# Designing a minibinder against type II secretion system protein H

How does a small helical protein hold on to a surface of loops and strands, where greasy side chains lie among charges and exposed backbone? Covering the greasy parts is favorable, but each polar group that loses its water needs a new partner. That is the problem posed by this site on type II secretion system protein H from Planctomycetota.

The target sequence: MILGIAAAMAVPMFSGAADMQVRSAANRIAADIDYAKGLAITHQQSYSLVFSGDSYTIQKADGTSVPNPLTGAISFVVNFSTDSRLSQVSIDSADFDPDSSDTITFDYLGSPYSGETTAPGNSLNSGQITLEAGSFSLTVDVEPVTGYVTIEDTP

The starting binder, 82 residues long: MKKELIELRDLLKEIKKDRKNLSRKEKIKKYQEVIEAYKKIVDKYPNPDLRPLRIYIDEAYQNGERIQSAIDYINYLIEEAQ

The two are predicted to dock like this:
């Protein structure tokens, strides 16, 4: 069973401290952004991450569900509030410019766009997802052109 | 396809030569040209081996020491082209 990647971190029997949870959530978002980009390149079609509340989903740009390969679920949904390992994490904001969208899309070439549309006017200028857990905060940054993801302490 | 790949490779070679003198804005503009050249090849030739090239290009953007790896992959594709 290939679910061993998550299970190789095998027993998060107790949530870590808030600082560990926010770091884990940021790393999860970064990995999932890379995954969506890889899907777009591999399948030669557009894939999006749509952020809402303390949750996000990976879907095709037309809204079609994308399975979660680790859980087998029909929809690739990550909800921090219902995950006991990450339940202290909230998504303070997700903002993808130029449209101030809560959605980032990768086109068939792997290029990032703000929103669901992959027209030249929507090419990503910047993306930021700010996370909080207790007194700790991290920002996940997404660069234009490549969609390169970095994680920084929230200024 | 070989001719277009050579042109793409030459863009990356130019960036490699100049990389320490490029501002972030200039670097972004240069890589937009690289992505446009890549797009033209992908749109014209249905070859799945072109798909990993995007990843090599993105890694080259992120880390200038990886530009040569992208060039090496393009050289591989050139050798395979008819």
């Amino acid at each position: 069973m290939i679910l061993g990647i998550a299970a190789a971190m095998a027993v998060p029997m107790f949530s870590g401290a808030a600082d560990m949870q926010v770091r884990s959530a940021a790393n999860r978002i970064a990995a999932d952004i890379d995954y969506a980009k890889g899907l777009a390149i591999t399948h030669q079609q557009s894939y999006s991450l749509v952020f809402s509340g303390d949750s996000y989903t990976i879907q095709k740009a037309d809204g079609t569900s994308v399975p979660n390969p680790l859980t087998g679920a029909i929809s690739f949904v990550v909800n921090f509030s219902t995950d006991s390992r990450l339940s202290q994490v909230s998504i303070d904001s997700a903002d993808f410019d130029p449209d101030s969208s809560d959605t980032i899309t990768f086109d068939y070439l792997g290029s990032p766009y703000s929103g669901e549309t992959t027209a030249p006017g929507n090419s990503l200028n910047s993306g930021q997802i700010t996370l909080e857990a207790g007194s700790f905060s991290l920002t996940v940054d997404v660069e234009p052109v490549t969609g390169y993801v970095t994680i920084e302490d929230t200024p | 396809m070989k001719k277009e790949l050579i042109e793409l490779r030459d863009l990356l070679k130019e960036i490699k030569k100049d990389r320490k003198n490029l501002s972030r804005k200039e670097k972004i503009k240069k890589y937009q040209e690289v992505i446009e050249a890549y797009k033209k090849i992908v749109d014209k030739y249905p070859n799945p081996d072109l798909r990993p090239l995007r990843i090599y290009i993105d890694e080259a953007y992120q880390n200038g020491e990886r530009i040569q790896s992208a060039i090496d992959y393009i050289n591989y594709l050139i050798e395979e082209a008819q």

Every structure and outcome here comes from a structural model, so each is a plausible prediction that no experiment has checked. Each step makes one substitution in the parent, meaning the best binder so far.

## 1. Proline at position 38

What happens with Y to P at position 38, in the binder's second helix? The substitution is predicted to destabilize the complex severely. In the parent, Y38 rests against target L109, whereas the variant cannot be placed reliably on the target. Proline lacks the backbone NH that a helix needs, so it probably disturbs the helix itself.

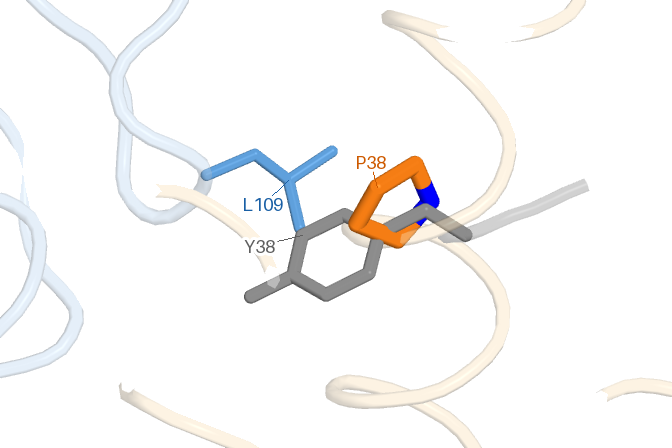
Y to P at position 38 near target L109, with the old side chain gray, the new one orange and target residues blue. Only one of the repeated predictions is pictured each time, with dashes for its possible hydrogen bonds; some don't hold up in repeat predictions, and the text doesn't count them.

## 2. Tyrosine at position 54

How does Y fare in the third helix, with R to Y at position 54? It is expected to hurt badly. Binder R54 lies against target I41, L109 and G110, and hydrogen bonds to S111 and the backbone of L109 and V145. Tyrosine still touches L109 and bonds to S111, but loses the backbone bonds. A hydroxyl apparently cannot replace arginine's fan of hydrogen bond donors.

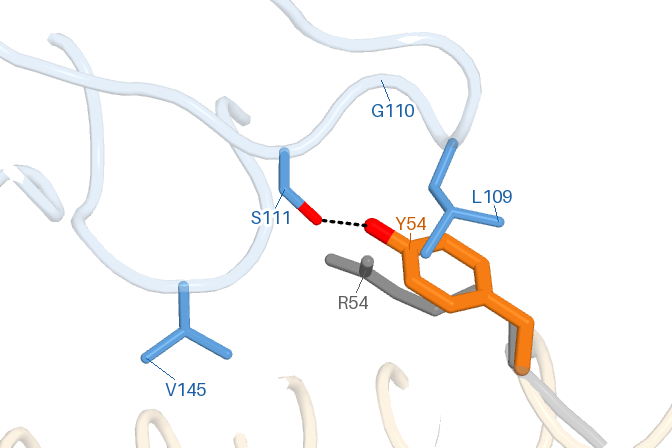
R to Y at position 54, with target L109, G110, S111 and V145.

## 3. Valine at position 35

Does one carbon matter, as in I to V at position 35 in the second helix? This trim is predicted to stabilize the complex, and the variant becomes the parent. Either side chain only grazes target S111 and V145, but neighboring contacts change: binder I28 now meets target P144, Y31 meets V145, and Q32 meets S123. Binder V42 and R51 give up some contacts. The smaller residue may let the helix settle more favorably.

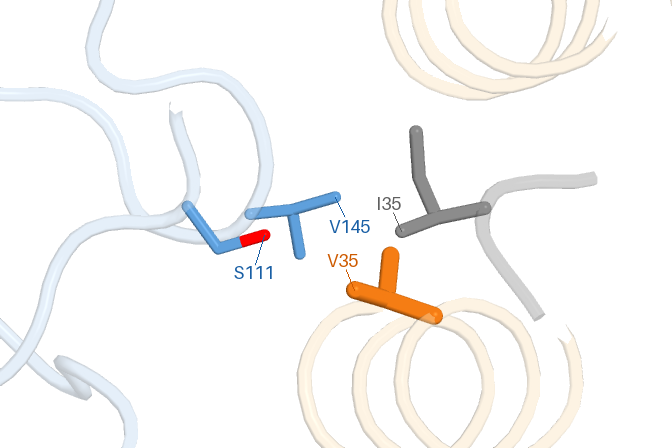
I to V at position 35, with target S111 and V145.

## 4. Glutamate at position 51

What about reversing a charge in the third helix, with R to E at position 51? This is predicted to destabilize the complex greatly. The parent's R51 hydrogen bonds to target Q44, while glutamate finds no lasting partner and the binder shifts. Lost reach, lost donors and the opposite charge could all contribute.

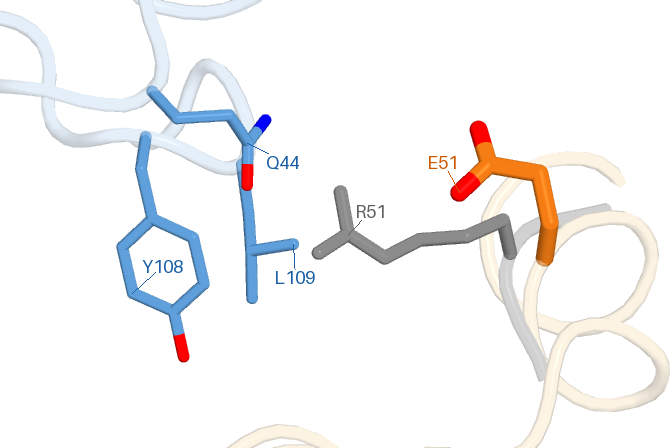
R to E at position 51, with target Q44, Y108 and L109.

## 5. Alanine at position 38

What follows from Y to A at position 38? Removing the ring is expected to hurt. Tyrosine leans on target L109, but alanine makes no sustained contact with the target. Since alanine suits helices well, the missing contact is the likelier cause.

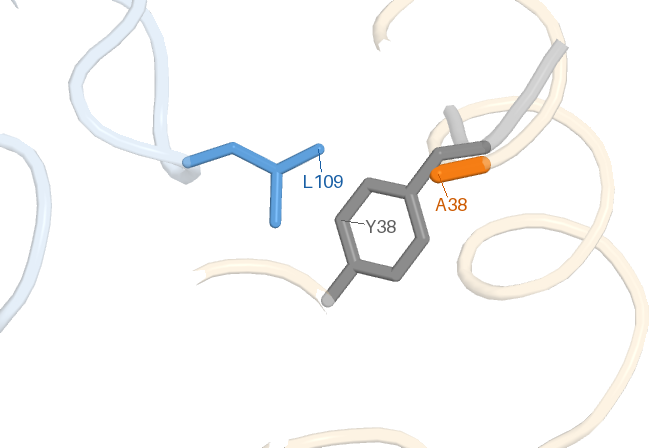
Y to A at position 38, beside target L109.

## 6. Tyrosine at position 24

Does R to Y at position 24, early in the second helix, make a difference? Predicted stability stays about the same, so the parent is kept. Arginine forms a salt bridge with target E143, and tyrosine instead lies against that glutamate and hydrogen bonds to it. One interaction seems to compensate for the other.

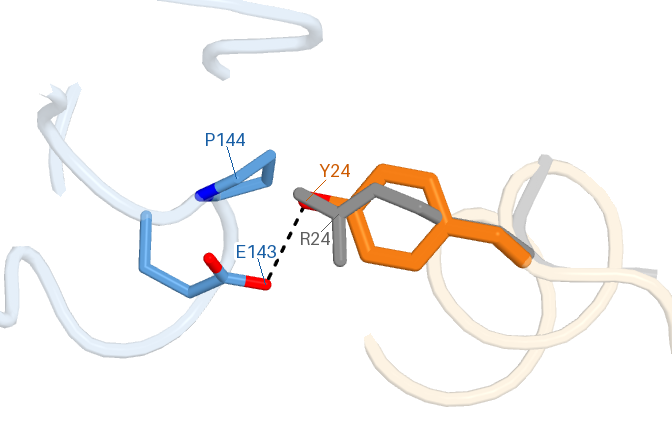
R to Y at position 24, with target E143 and P144.

## 7. Arginine at position 36

Which way does E to R at position 36, in the second helix, move things? It is predicted to destabilize the complex. Glutamate touches target P120, whereas arginine touches V145 with the binder repositioned. Binder I28 and Q32 find new contacts, but R24 loses its salt bridge to target E143 and Y31 leaves V145. The exchange appears to be a poor one.

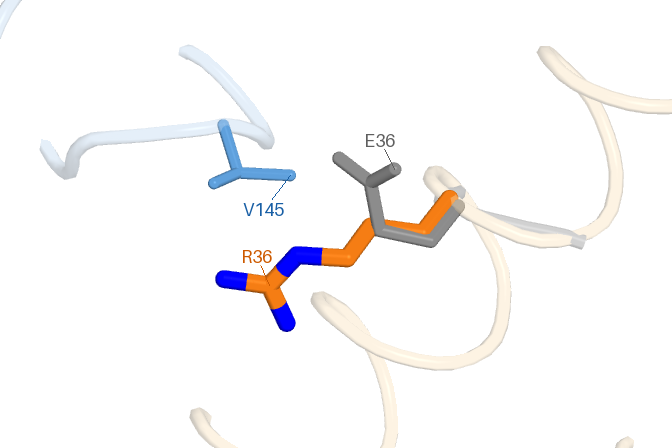
E to R at position 36, beside target V145.

## 8. Glutamate at position 54

What does the charge reversal R to E at position 54 do? It is expected to hurt severely. Arginine donates hydrogen bonds to target S111 and the backbone of L109 and V145, and with glutamate no dependable binding arrangement emerges. A carboxylate cannot donate those bonds and probably repels the backbone oxygens.

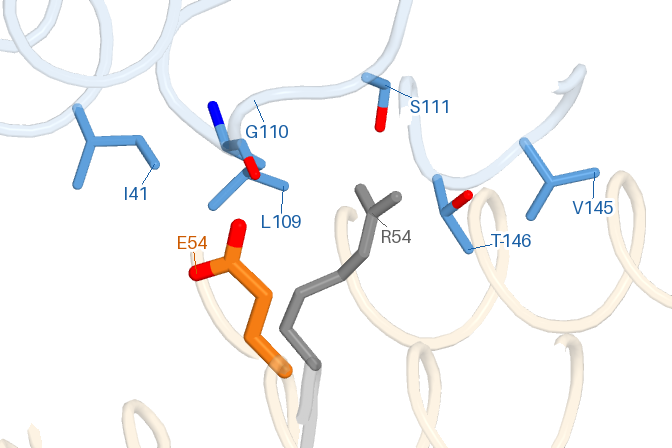
R to E at position 54, with target I41, L109, G110, S111, V145 and T146.

## 9. Isoleucine at position 43

How does the second helix take D to I at position 43? The substitution is expected neither to help nor to hurt, and it is not carried forward. Aspartate hydrogen bonds to target Y108, which isoleucine merely brushes. That bond seems to be worth little, perhaps because water serves equally well as a partner.

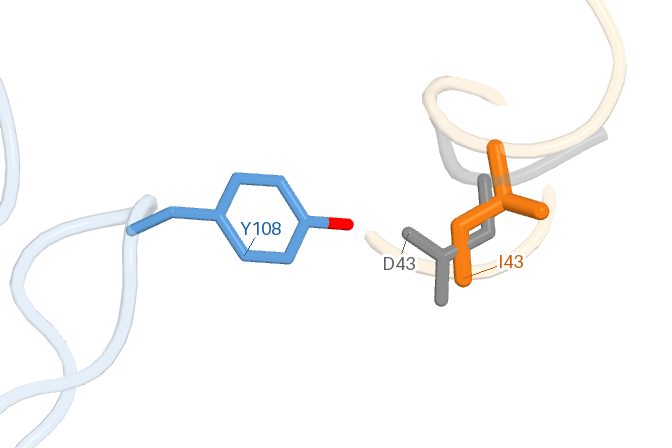
D to I at position 43, beside target Y108.

## 10. Leucine at position 36

And a hydrophobic replacement, E to L at position 36? The complex is predicted to be about as stable as before, and the parent stays. The binder shifts, and this position trades target P120 for V145. Binder R24 and Y31 lose their contacts, while Q32 and V35 settle against target V145, so gains may roughly cancel losses.

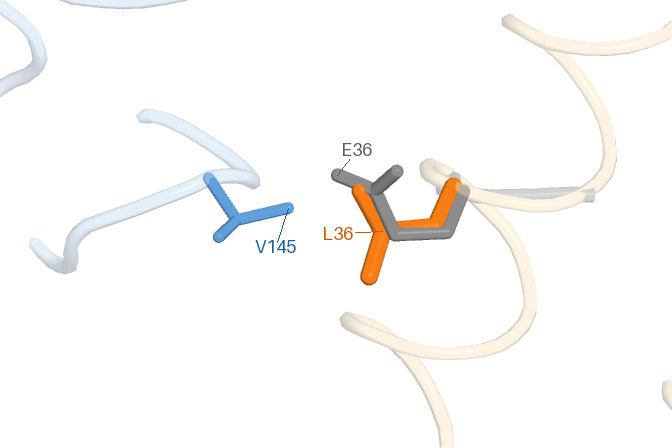
E to L at position 36, beside target V145.

## 11. Tyrosine at position 36

What does an aromatic ring bring, with E to Y at position 36? This one is expected to hurt. Again the position moves from target P120 to V145 as the binder shifts, and binder I28, Y31 and Q32 lose or change partners. Arginine, leucine and tyrosine all move the binder, so movement alone cannot explain why only leucine is tolerated.

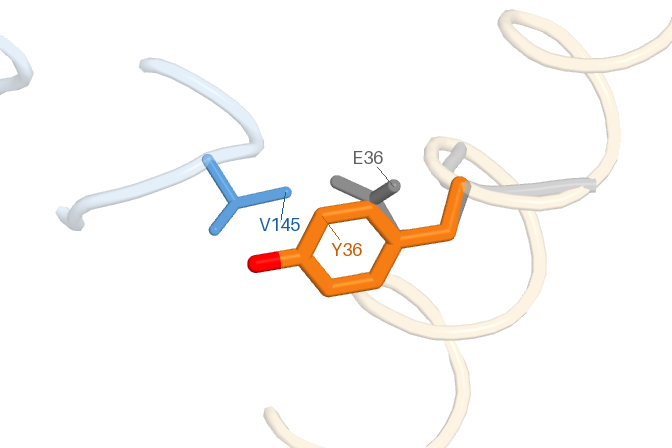
E to Y at position 36, beside target V145.

## 12. Histidine at position 38

What comes of a smaller ring, Y to H at position 38? Histidine is expected to help, and it joins V35 in the new parent. Both rings lie against target L109, so that contact does not explain the gain. In this design binder R51 bonds to the backbone of target Y108 in place of Q44, which suggests some adjustment across the interface.

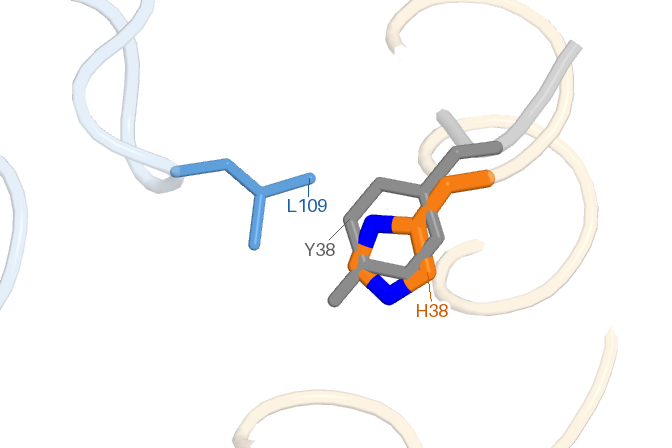
Y to H at position 38, beside target L109.

## 13. Aspartate at position 14

Does shortening an acid matter, with E to D at position 14 in the first helix? No appreciable change in stability is predicted, and the parent keeps E14. Neither residue stays in touch with the target, and the charge is preserved, so the interface probably has little to respond to.

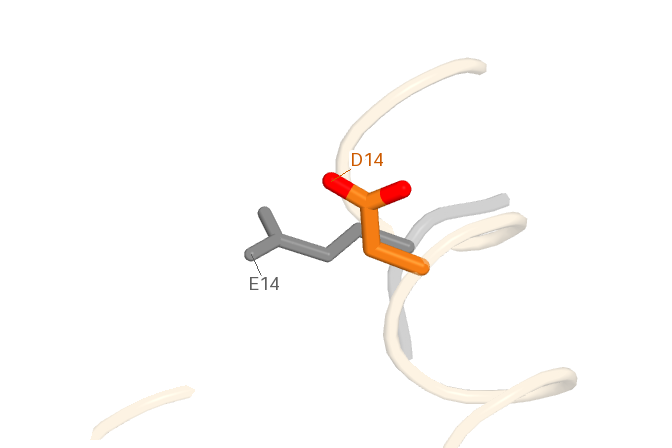
E to D at position 14, with no target residue near enough to draw.

## 14. Alanine at position 32

What is the effect of Q to A at position 32, in the second helix? It is predicted to destabilize the complex sharply. Glutamine lies against target S123 and hydrogen bonds to the backbone of L124, while alanine touches V145 instead. Despite some new contacts elsewhere, binder Y31 and H38 lose theirs, and K39 loses its salt bridge to target D107. Glutamine may hold the whole helix in register.

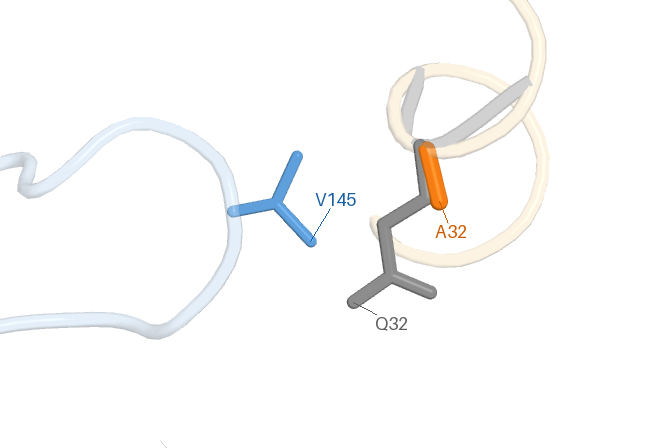
Q to A at position 32, beside target V145.

## 15. Asparagine at position 51

How does a neutral amide do, with R to N at position 51? It is expected to hurt a great deal. Arginine reaches the backbone of target Y108, but asparagine only rests against Q44, and binder Q32 loses its hold on target S123 and L124. With glutamate also faring badly, arginine's length or positive charge seems important.

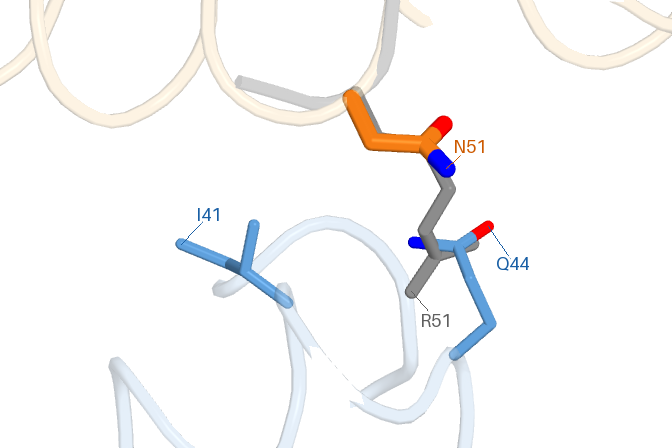
R to N at position 51, with target I41 and Q44.

## 16. Threonine at position 35

What if a hydroxyl replaces a methyl, through V to T at position 35? Predicted stability hardly moves, and valine stays. Both residues skim target S111 and V145, and binder V42 gains a contact with target L109. Threonine matches valine in shape while isoleucine is larger, so size may count for more than polarity here.

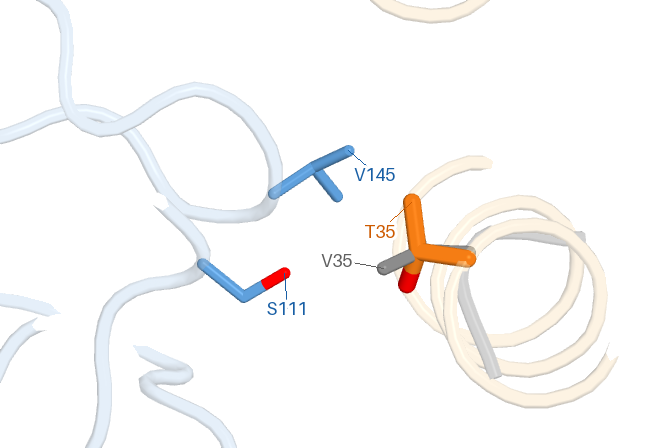
V to T at position 35, with target S111 and V145.

## 17. Serine at position 32

Where does a small polar residue lead, with Q to S at position 32? Serine is predicted to destabilize the complex greatly. It just grazes target V145, giving up glutamine's contact with S123 and its bond to the L124 backbone. Taken with alanine, this suggests that polarity is no use here without reach.

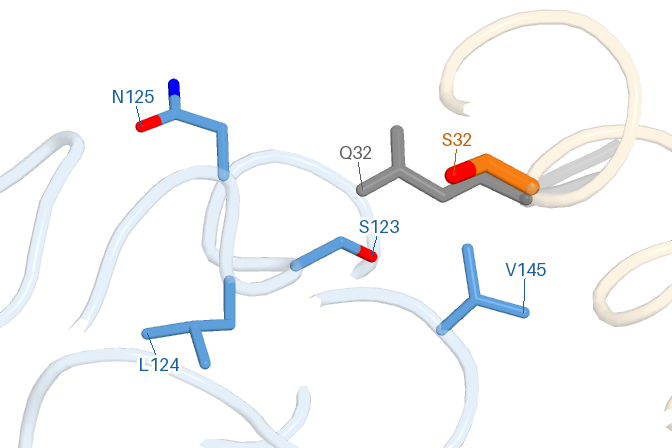
Q to S at position 32, with target S123, L124, N125 and V145.

## 18. Glutamine at position 54

What should we expect from R to Q at position 54? It is expected to hurt severely. The parent bonds to target S111 and the backbone of L109 and V145, but the variant has no convincing placement. Glutamine can donate hydrogen bonds, yet like tyrosine and glutamate it lacks the long, positively charged side chain that this spot appears to need.

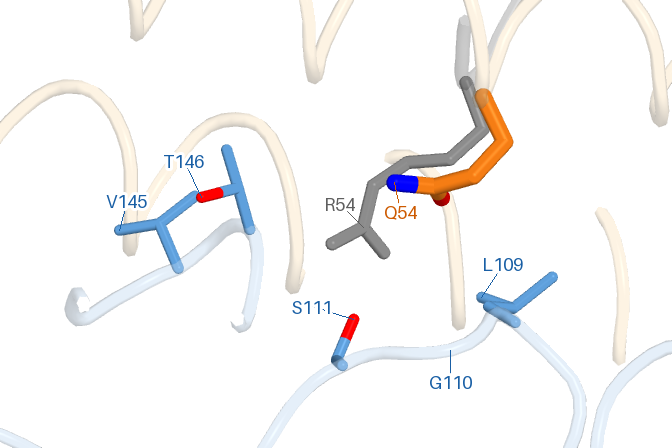
R to Q at position 54, with target L109, G110, S111, V145 and T146.

## 19. Lysine at position 61

How does Y to K at position 61, in the third helix, turn out? It is predicted to destabilize the complex drastically. Tyrosine hydrogen bonds to target E143 and spreads over E143, V145 and T146. Lysine could in principle pair with the glutamate, but no trustworthy arrangement is found, which suggests that the ring's broad surface matters.

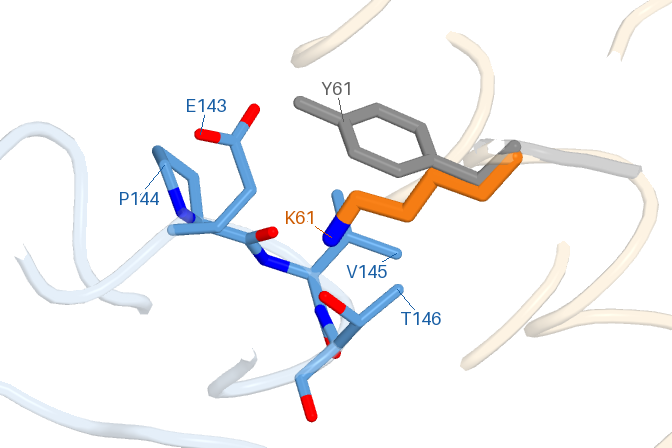
Y to K at position 61, with target E143, P144, V145 and T146.

## What does this target want?

The best design carries I to V at position 35 and Y to H at position 38. It is predicted to form a far more stable complex than the starting binder, with a confidently modelled interface.

Its sequence: MKKELIELRDLLKEIKKDRKNLSRKEKIKKYQEVVEAHKKIVDKYPNPDLRPLRIYIDEAYQNGERIQSAIDYINYLIEEAQ

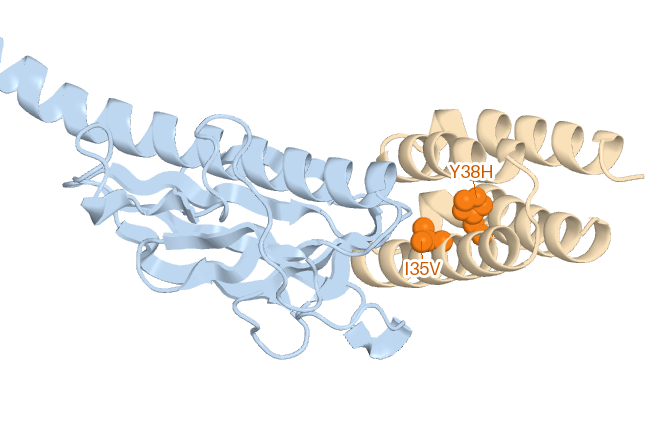
The final complex, with the target pale blue, the binder pale orange and the side chains that differ from the start as orange spheres.

The predictions favor long polar side chains that reach the target's backbone: binder R54 to target L109 and V145, binder R51 to target Y108, and binder Q32 to target L124. They also favor rings over the target's loops, with binder Y61 across target V145 and T146 while bonding to E143, and histidine ahead of tyrosine at position 38, against target L109. Binder position 35 does best with a compact branched residue, valine or threonine.

Binder positions 14, 24 and 43 tolerate the substitutions tried, and position 36 accepts glutamate or leucine. The predictions argue against arginine or tyrosine at 36, proline or alanine at 38, and lysine at 61, and they weigh heavily against shortening Q32 or replacing the arginines at 51 and 54.